The target is a MarR family DNA-binding transcriptional regulator from an unclassified Paenibacillus: MERFAQRAKNRIKLLENPFNLASGHIFVLMYLHRTEICRVNDVVKLLGITSGAATGLTDKLVSLSLIERTRPEDDRRVVQLSLTEQGKETVELIRKQRMEWFTGLIGQMEEDQVDLITDAFKLLLQALEEK

The starting design is a 72-residue minibinder: SKLSYLMIFFEFVMARAEVFDFIDEVIEAAREEDEDIDEDEIEEMRERAEKGAEKYVFKQLRDDVEELRRNQ

The predicted pose of the binder on its target:
Amino acid sequence: MERFAQRAKNRIKLLENPFNLASGHIFVLMYLHRTEICRVNDVVKLLGITSGAATGLTDKLVSLSLIERTRPEDDRRVVQLSLTEQGKETVELIRKQRMEWFTGLIGQMEEDQVDLITDAFKLLLQALEEK
Amino acid sequence: SKLSYLMIFFEFVMARAEVFDFIDEVIEAAREEDEDIDEDEIEEMRERAEKGAEKYVFKQLRDDVEELRRNQ
């Protein structure tokens, strides 16, 4: 397990992390990729953190031009976050690297091993959906 | 179809790891800002954040599976 996890991390790092982003910054990028736009307050409510902490942790992404902050004209106390074009490109690069790495990993496995893992995951999904 | 389910699971695992690392970063920032912060306060912050993060990543997993099933 630790060798597998370490090999995965090393392989992904070697492909591309051009901005040397930490996991927290990647989380914000991926969240915005899914939501397209959010308010800082949405992150605050999601994780129960302060507005200052959420803003502070996104400062690097703004400085790298990967996200932008805007304030609606009708409520300038609200800070909206969205991906820039460069931010979208960065997310797509990360997603492509992950897909290529994971697909390559699965491609090294026997078909019956892939079926076993797939069936195991479907059983976990069934258990989660029943609750 | 098999690869699609496995890819959804992989992305769920990665998303969970990333948001939990984000929580650790937030906790460490709180400690640096207030050296006298009570450990009970830190644990409450962590528990609340982890609960929200779990809810979020399971919603992501559910939404992705529902999307996949609609397209089959």
């Amino acid at each position: 397990m630790e060798r597998f996890a370490q090999r995965a991390k090393n392989r992904i790092k070697l492909l591309e992390n051009p901005f040397n982003l930490a996991s927290g910054h990647i989380f914000v990028l991926m969240y915005l990729h899914r939501t397209e736009i959010c308010r800082v307050n949405d992150v605050v409510k999601l994780l129960g953190i302060t507005s200052g902490a959420a803003t502070g942790l996104t400062d690097k992404l703004v400085s790298l031009s990967l996200i932008e902050r805007t304030r609606p004209e009708d409520d300038r106390r609200v800070v909206q976050l969205s991906l820039t074009e460069q931010g979208k490109e960065t997310v797509e690069l990360i997603r492509k690297q992950r897909m290529e790495w994971f697909t390559g990993l699965i491609g090294q496995m026997e078909e019956d091993q892939v079926d076993l893992i797939t069936d195991a995951f479907k059983l976990l999904l069934q258990a989660l959906e029943e609750k | 179809s098999k690869l699609s389910y496995l890819m959804i699971f992989f992305e769920f695992v990665m998303a969970r790891a990333e948001v939990f690392d984000f929580i650790d970063e937030v906790i460490e920032a709180a400690r640096e800002e207030d050296e006298d912060i009570d450990e009970d306060e830190i644990e409450e912050m962590r528990e609340r954040a982890e609960k929200g993060a779990e809810k979020y990543v399971f919603k992501q997993l559910r939404d992705d599976v529902e999307e996949l099933r609609r397209n089959q």

The site is mostly helical. The binder's first helix runs from a hydrophobic patch around target Phe102 and Phe121, past Arg98, to another around Phe27 and Leu47. Its second helix reaches target Arg34 and Leu125. All structures and outcomes here are computed predictions, unverified by experiment.

Each round mutates the parent, the best design so far, and is compared with it. Mutated residues belong to the binder, and the partners they touch belong to the target.

What does Glu25Asp/Asp64Ser do? Glu25 only grazes target residues 22 to 24, while Asp64 forms a salt bridge with Arg34. The variant ranks lower. Neither replacement holds a steady contact, and the lost charge pair is a plausible cause.

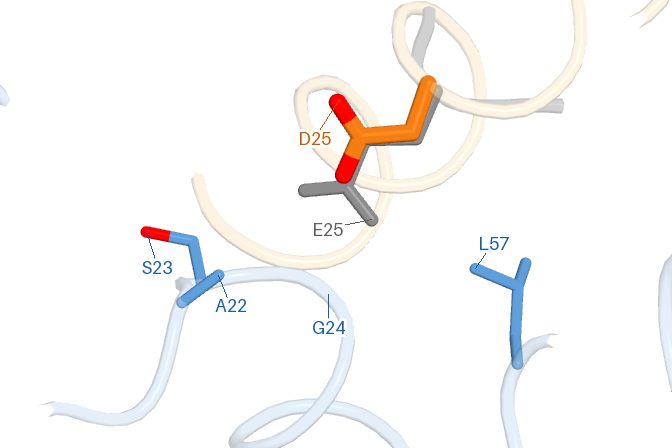
Glu25Asp near target Ser23 and Gly24, with the old side chain gray, the new one orange and target residues blue. Only one of the repeated predictions is pictured each time, with dashes for its possible hydrogen bonds; some don't hold up in repeat predictions, and the text doesn't count them.

How does Glu18Tyr/Asp21Tyr fare? Glu18 pairs with target Arg98, and Asp21 hydrogen-bonds to Ser23. The change is predicted to be damaging. Both rings lie against Lys9 and Ser23, and Tyr18 hydrogen-bonds to Glu16, but this apparently cannot replace the acids' original polar bonds.

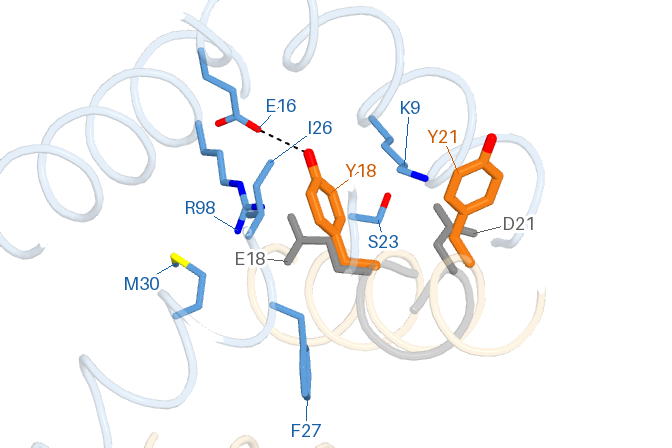
Glu18Tyr/Asp21Tyr with target Lys9, Glu16, Ser23 and Arg98.

What about Met7Glu/Phe22Leu/Tyr56Ala/Arg69Phe? Met7 touches target Met99 and Phe102, Phe22 and Tyr56 both meet Phe27, and Arg69 pairs with Glu129. The set is predicted to be tolerated, though the parent stays. Leu22 keeps Gly24 and Leu57, but all four positions shed contacts, so the contacts do little to explain the tie.

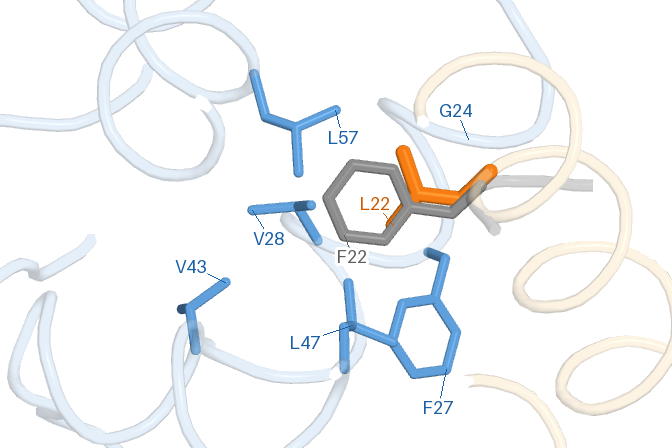
Phe22Leu with target Gly24, Phe27, Leu47 and Leu57.

Where does Glu11Val/Asp21Lys/Phe58Tyr/Asp64Glu land? Glu11 has no steady partner, Asp21 bonds to target Ser23, Phe58 rests on Leu128, and Asp64 pairs with Arg34. The design is far less likely to bind, by the model. Tyr58 keeps Leu128, but Lys21 loses the hydrogen bond and Glu64 scarcely reaches Arg34, suggesting that charge alone is insufficient at 64.

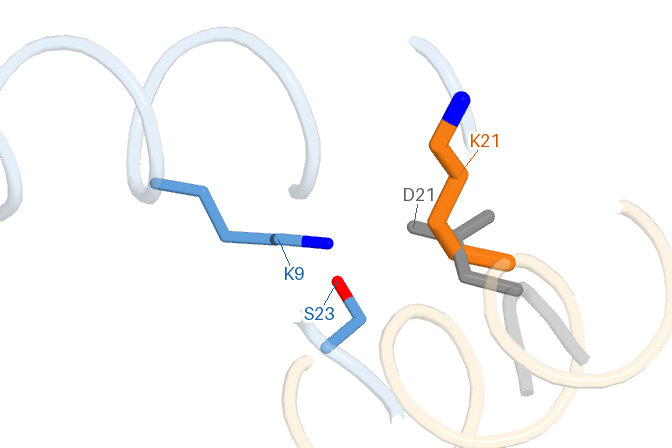
Asp21Lys beside target Lys9 and Ser23.

What follows from Val19Leu/Asp64Lys? Val19 sits against target Phe27 and Leu47, and Asp64 is Arg34's partner. This pair ranks much lower. Leu19 keeps the same neighbors, while Lys64 has none. Like charges may repel at Arg34, though crowding at 19 could also contribute.

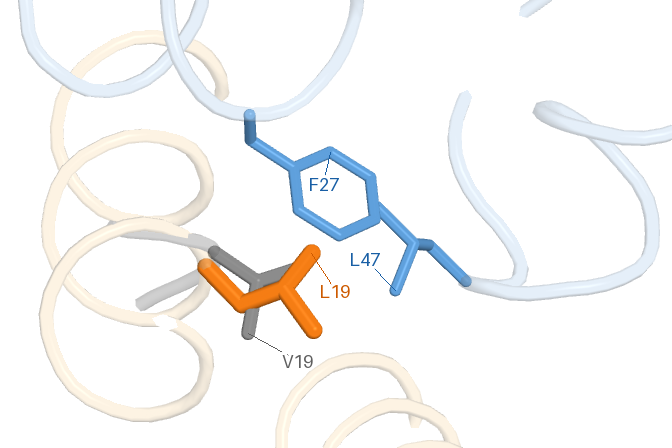
Val19Leu against target Phe27 and Leu47.

How does the site respond to Leu6Ser/Phe9Trp/Phe10Asn/Glu18Lys? Leu6 and Phe10 flank target Phe102, Phe9 touches Phe121, and Glu18 pairs with Arg98. The predicted damage is severe, and the model cannot place the binder with confidence. Putting polar groups in a greasy patch and a positive charge near an arginine could each be costly.

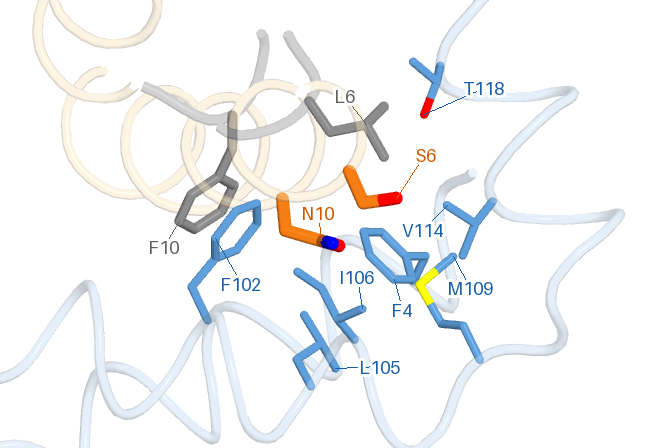
Phe10Asn and Leu6Ser near target Phe4, Phe102, Ile106 and Thr118.

What happens with Lys2Arg/Met14Asp/Tyr56Met/Gln60Leu? Lys2 bridges target Glu111 and Asp115, Met14 leans on Arg98, Tyr56 meets Phe27, Tyr31 and Leu46, and Gln60 touches Arg34. The variant ranks far lower, again without a reliable binding position. Since alanine was tolerated at 56, suspicion falls more on the others, perhaps the loss of Met14's nonpolar chain.

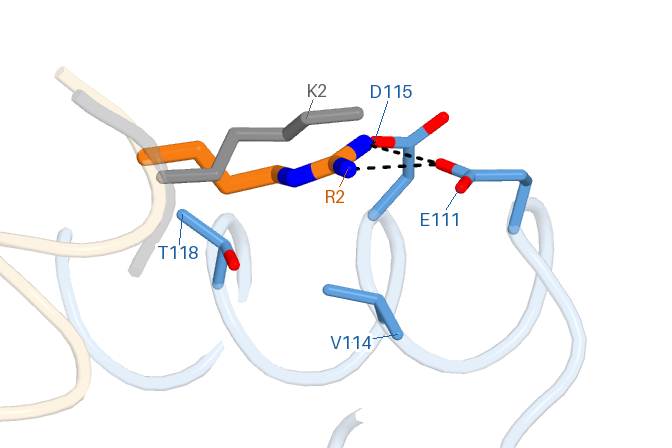
Lys2Arg near target Glu111, Asp115 and Thr118.

Does Glu25Gln/Asp34Asn make a difference? Glu25 skims the target near Gly24, and binder Asp34 sits in a loop with no steady partner. The ranking is essentially unchanged, so neither mutation is kept. Gln25 bonds to the Gly24 backbone and touches Leu57, while Asn34 stays free. Both charges appear dispensable.

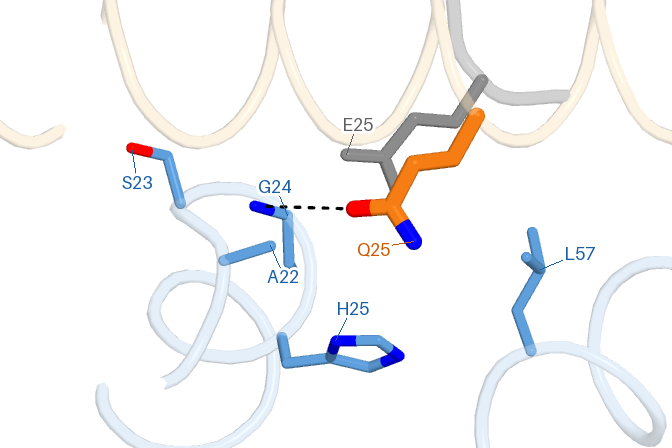
Glu25Gln with target Gly24 and Leu57.

And Glu18Asp/Phe58Leu? Glu18 touches target Ser23 and Ile26 besides pairing with Arg98, and Phe58 contacts Leu128. The pair is predicted to be tolerated, leaving the parent in place. The shorter Asp18 bridges both Lys9 and Arg98, and Leu58 retains Leu128, so each seems to cover its predecessor's role.

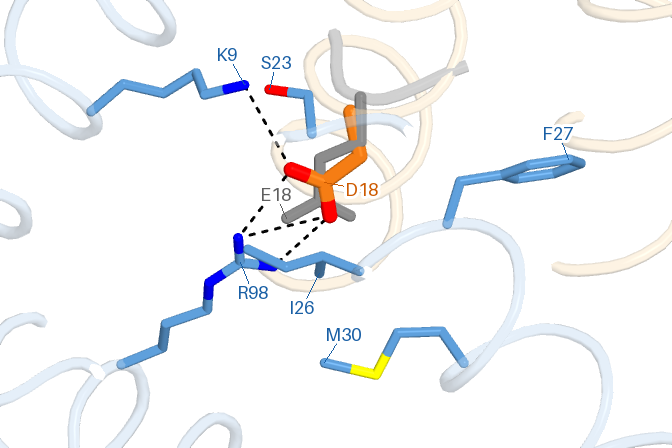
Glu18Asp with target Lys9, Phe27 and Arg98.

What comes of Phe9Leu/Phe22Tyr? Phe9 lies on target Phe121, and Phe22 sits among Gly24, Phe27, Leu47 and Leu57. The design is about as likely to bind as the parent, by the model, and is set aside. Leu9 still reaches Phe121, and Tyr22 adds a hydrogen bond to the target's Ala53 backbone. Both probably preserve enough hydrophobic packing.

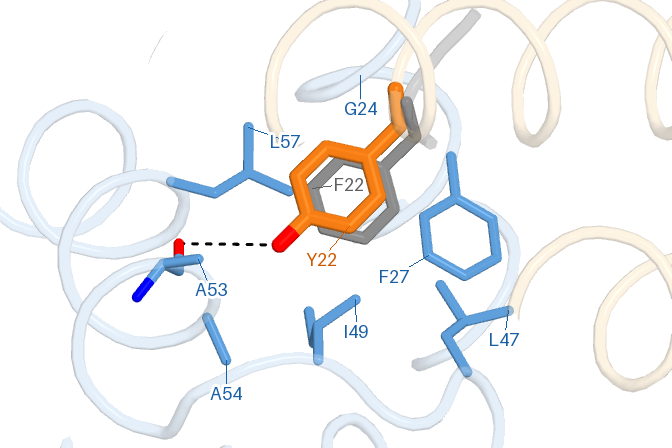
Phe22Tyr with target Phe27, Leu47, Ala53 and Leu57.

How does Leu3Glu/Tyr5Phe/Phe9Ala/Phe10Leu compare? Leu3 has no steady contact, Tyr5 and Phe9 share target Phe121, and Phe10 meets Arg98, Trp101 and Phe102. It ranks lower. Phe5 keeps the tyrosine's partners and Ala9 still touches Phe121, but Leu10 trades Trp101 for Phe4. The smaller side chains at 9 and 10 may underfill this aromatic patch.

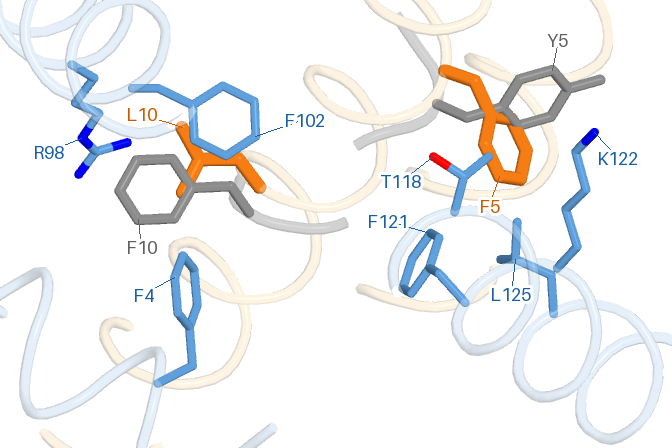
Phe10Leu and Tyr5Phe near target Phe4, Phe102, Phe121 and Leu125.

What is the effect of Leu6Gln/Phe9Val? Leu6 nestles among target Phe102, Ile106, Ile117 and Thr118, with Phe9 on Phe121. The model finds binding less likely. Val9 keeps its partner, while Gln6 hydrogen-bonds to Thr118 but leaves both isoleucines, probably a poor exchange in such oily surroundings.

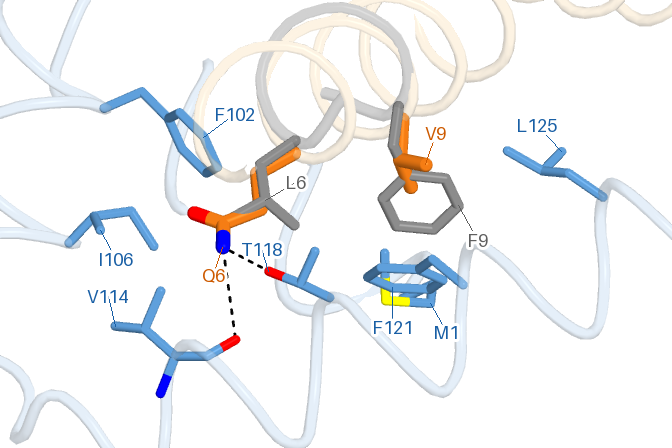
Leu6Gln/Phe9Val near target Phe102, Ile106, Thr118 and Phe121.

What does Glu18Asp/Ala49Ser bring? Glu18 pairs with target Arg98, and Ala49, on the second helix, just brushes Leu47. The combination is predicted to be advantageous and becomes the parent. Asp18 again bridges Lys9 and Arg98, and Ser49 hydrogen-bonds to the Leu47 backbone. Asp18 only tied when paired with Leu58, so the serine may matter, though neither is tested alone.

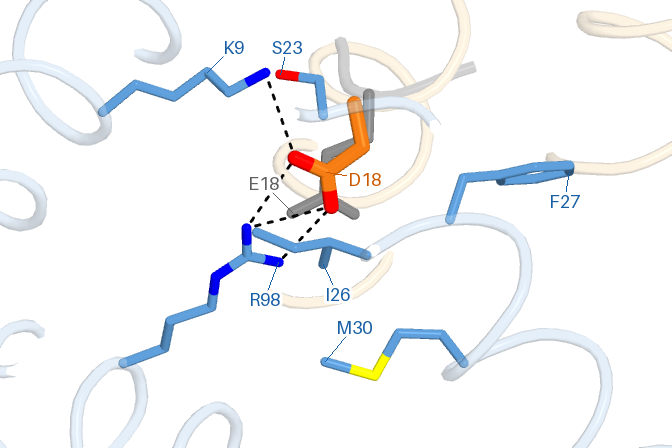
Glu18Asp with target Lys9, Ser23 and Arg98.

How does Val13Leu/Val19Ala/Phe22Tyr/Gln60Met do? In this parent, Val13 touches target Met1 and Ala5, Val19 meets Phe27 and Leu47, Phe22 also touches Leu47, and Gln60 hydrogen-bonds to Arg34. The design ranks higher, and all four mutations carry forward. Leu13 reaches Phe4, Ala19 keeps only Phe27, Tyr22 retains its neighbors, and Met60 lies along Arg34 without the bond. Binder Ser49 also gains a bond to the Gly48 backbone. A smaller residue at 19 may let the helices settle closer, but the credit cannot be divided.

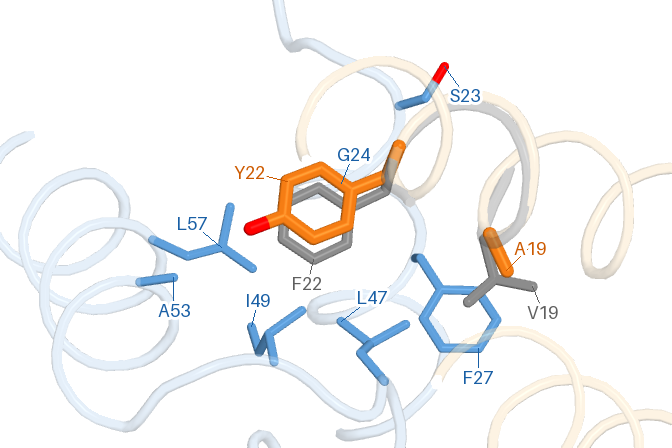
Phe22Tyr and Val19Ala near target Gly24, Phe27, Leu47 and Leu57.

What about Leu3Ala/Ala15Leu/Arg16Tyr/Tyr22Phe? The first three old residues only graze target Ile106, Phe27 and Glu2, respectively, while Tyr22 sits among Gly24, Leu47, Ile49 and Leu57. The set is predicted to be damaging and is dropped. Leu15 gains Phe27 and Met30, Tyr16 rests on Glu2, and Phe22 keeps the same partners. These contacts offer no clear explanation.

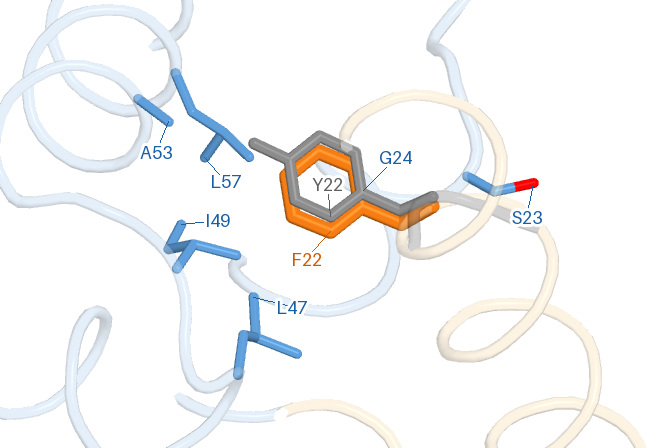
Tyr22Phe with target Gly24, Leu47, Ile49 and Leu57.

Where does Phe10Leu/Met14Ile/Ala19Ile/Met60Gln rank? Phe10 now spans target Phe4, Arg98, Met99, Trp101 and Phe102, and Met14 reaches Ala5, Ala8, Lys9 and Arg98. Ala19 touches Phe27, and Met60 touches Arg34. The variant falls far below the parent. Leu10 keeps only Trp101 and Phe102, and Ile14 only Arg98, although Gln60 regains its hydrogen bond. Thinner packing is a likely cause, perhaps with crowding from Ile19.

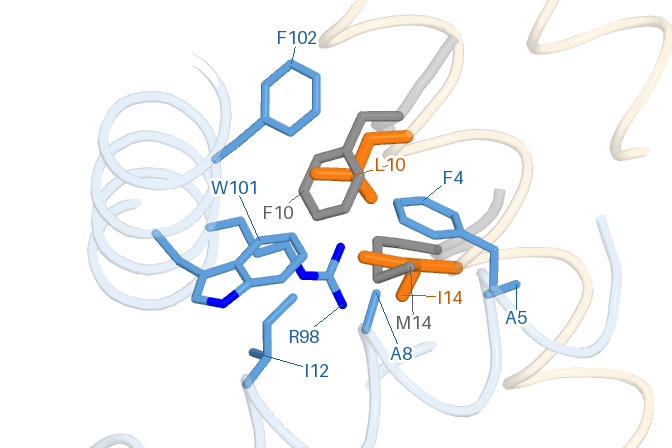
Phe10Leu and Met14Ile near target Phe4, Ala5, Arg98 and Phe102.

The best design carries Val13Leu/Glu18Asp/Val19Ala/Phe22Tyr/Ala49Ser/Gln60Met and ranks above the start, with a confidently predicted interface: SKLSYLMIFFEFLMARADAFDYIDEVIEAAREEDEDIDEDEIEEMRERSEKGAEKYVFKMLRDDVEELRRNQ

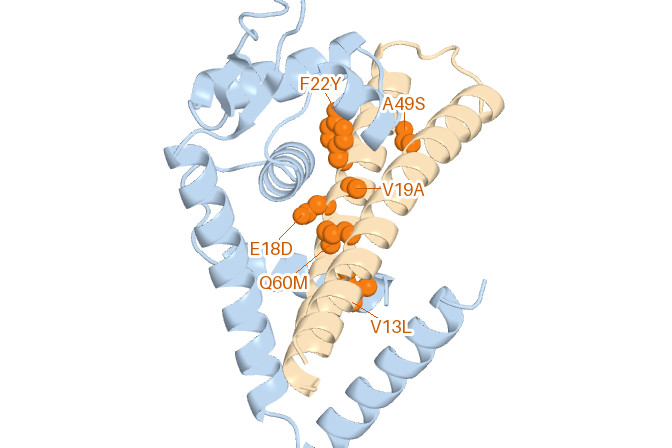
The final complex, with the target pale blue, the binder pale orange and side chains that differ from the start as orange spheres.

What does this target want? Since mutations always came in groups, each preference is an inference. The predictions favor a hydrophobic face on the binder's first helix: Leu6 and Phe10 against target Phe102, phenylalanine or leucine at 9 against Phe121, and Leu13 and Met14 against the target's N-terminal end. Further along, they favor a small residue at 19 facing Phe27 and a sizeable, largely nonpolar one at 22 near Leu57.

Around that core, the model prefers an acid at binder position 18 for target Lys9 and Arg98, Asp21 nearby, Ser49 for the backbone at Leu47 and Gly48, and Asp64 for Arg34. It disfavors designs with polar residues at 6 or 10, smaller ones at 10, added bulk at 19, or replacements for Met14 or Asp64. Extra contacts alone do not ensure a better prediction.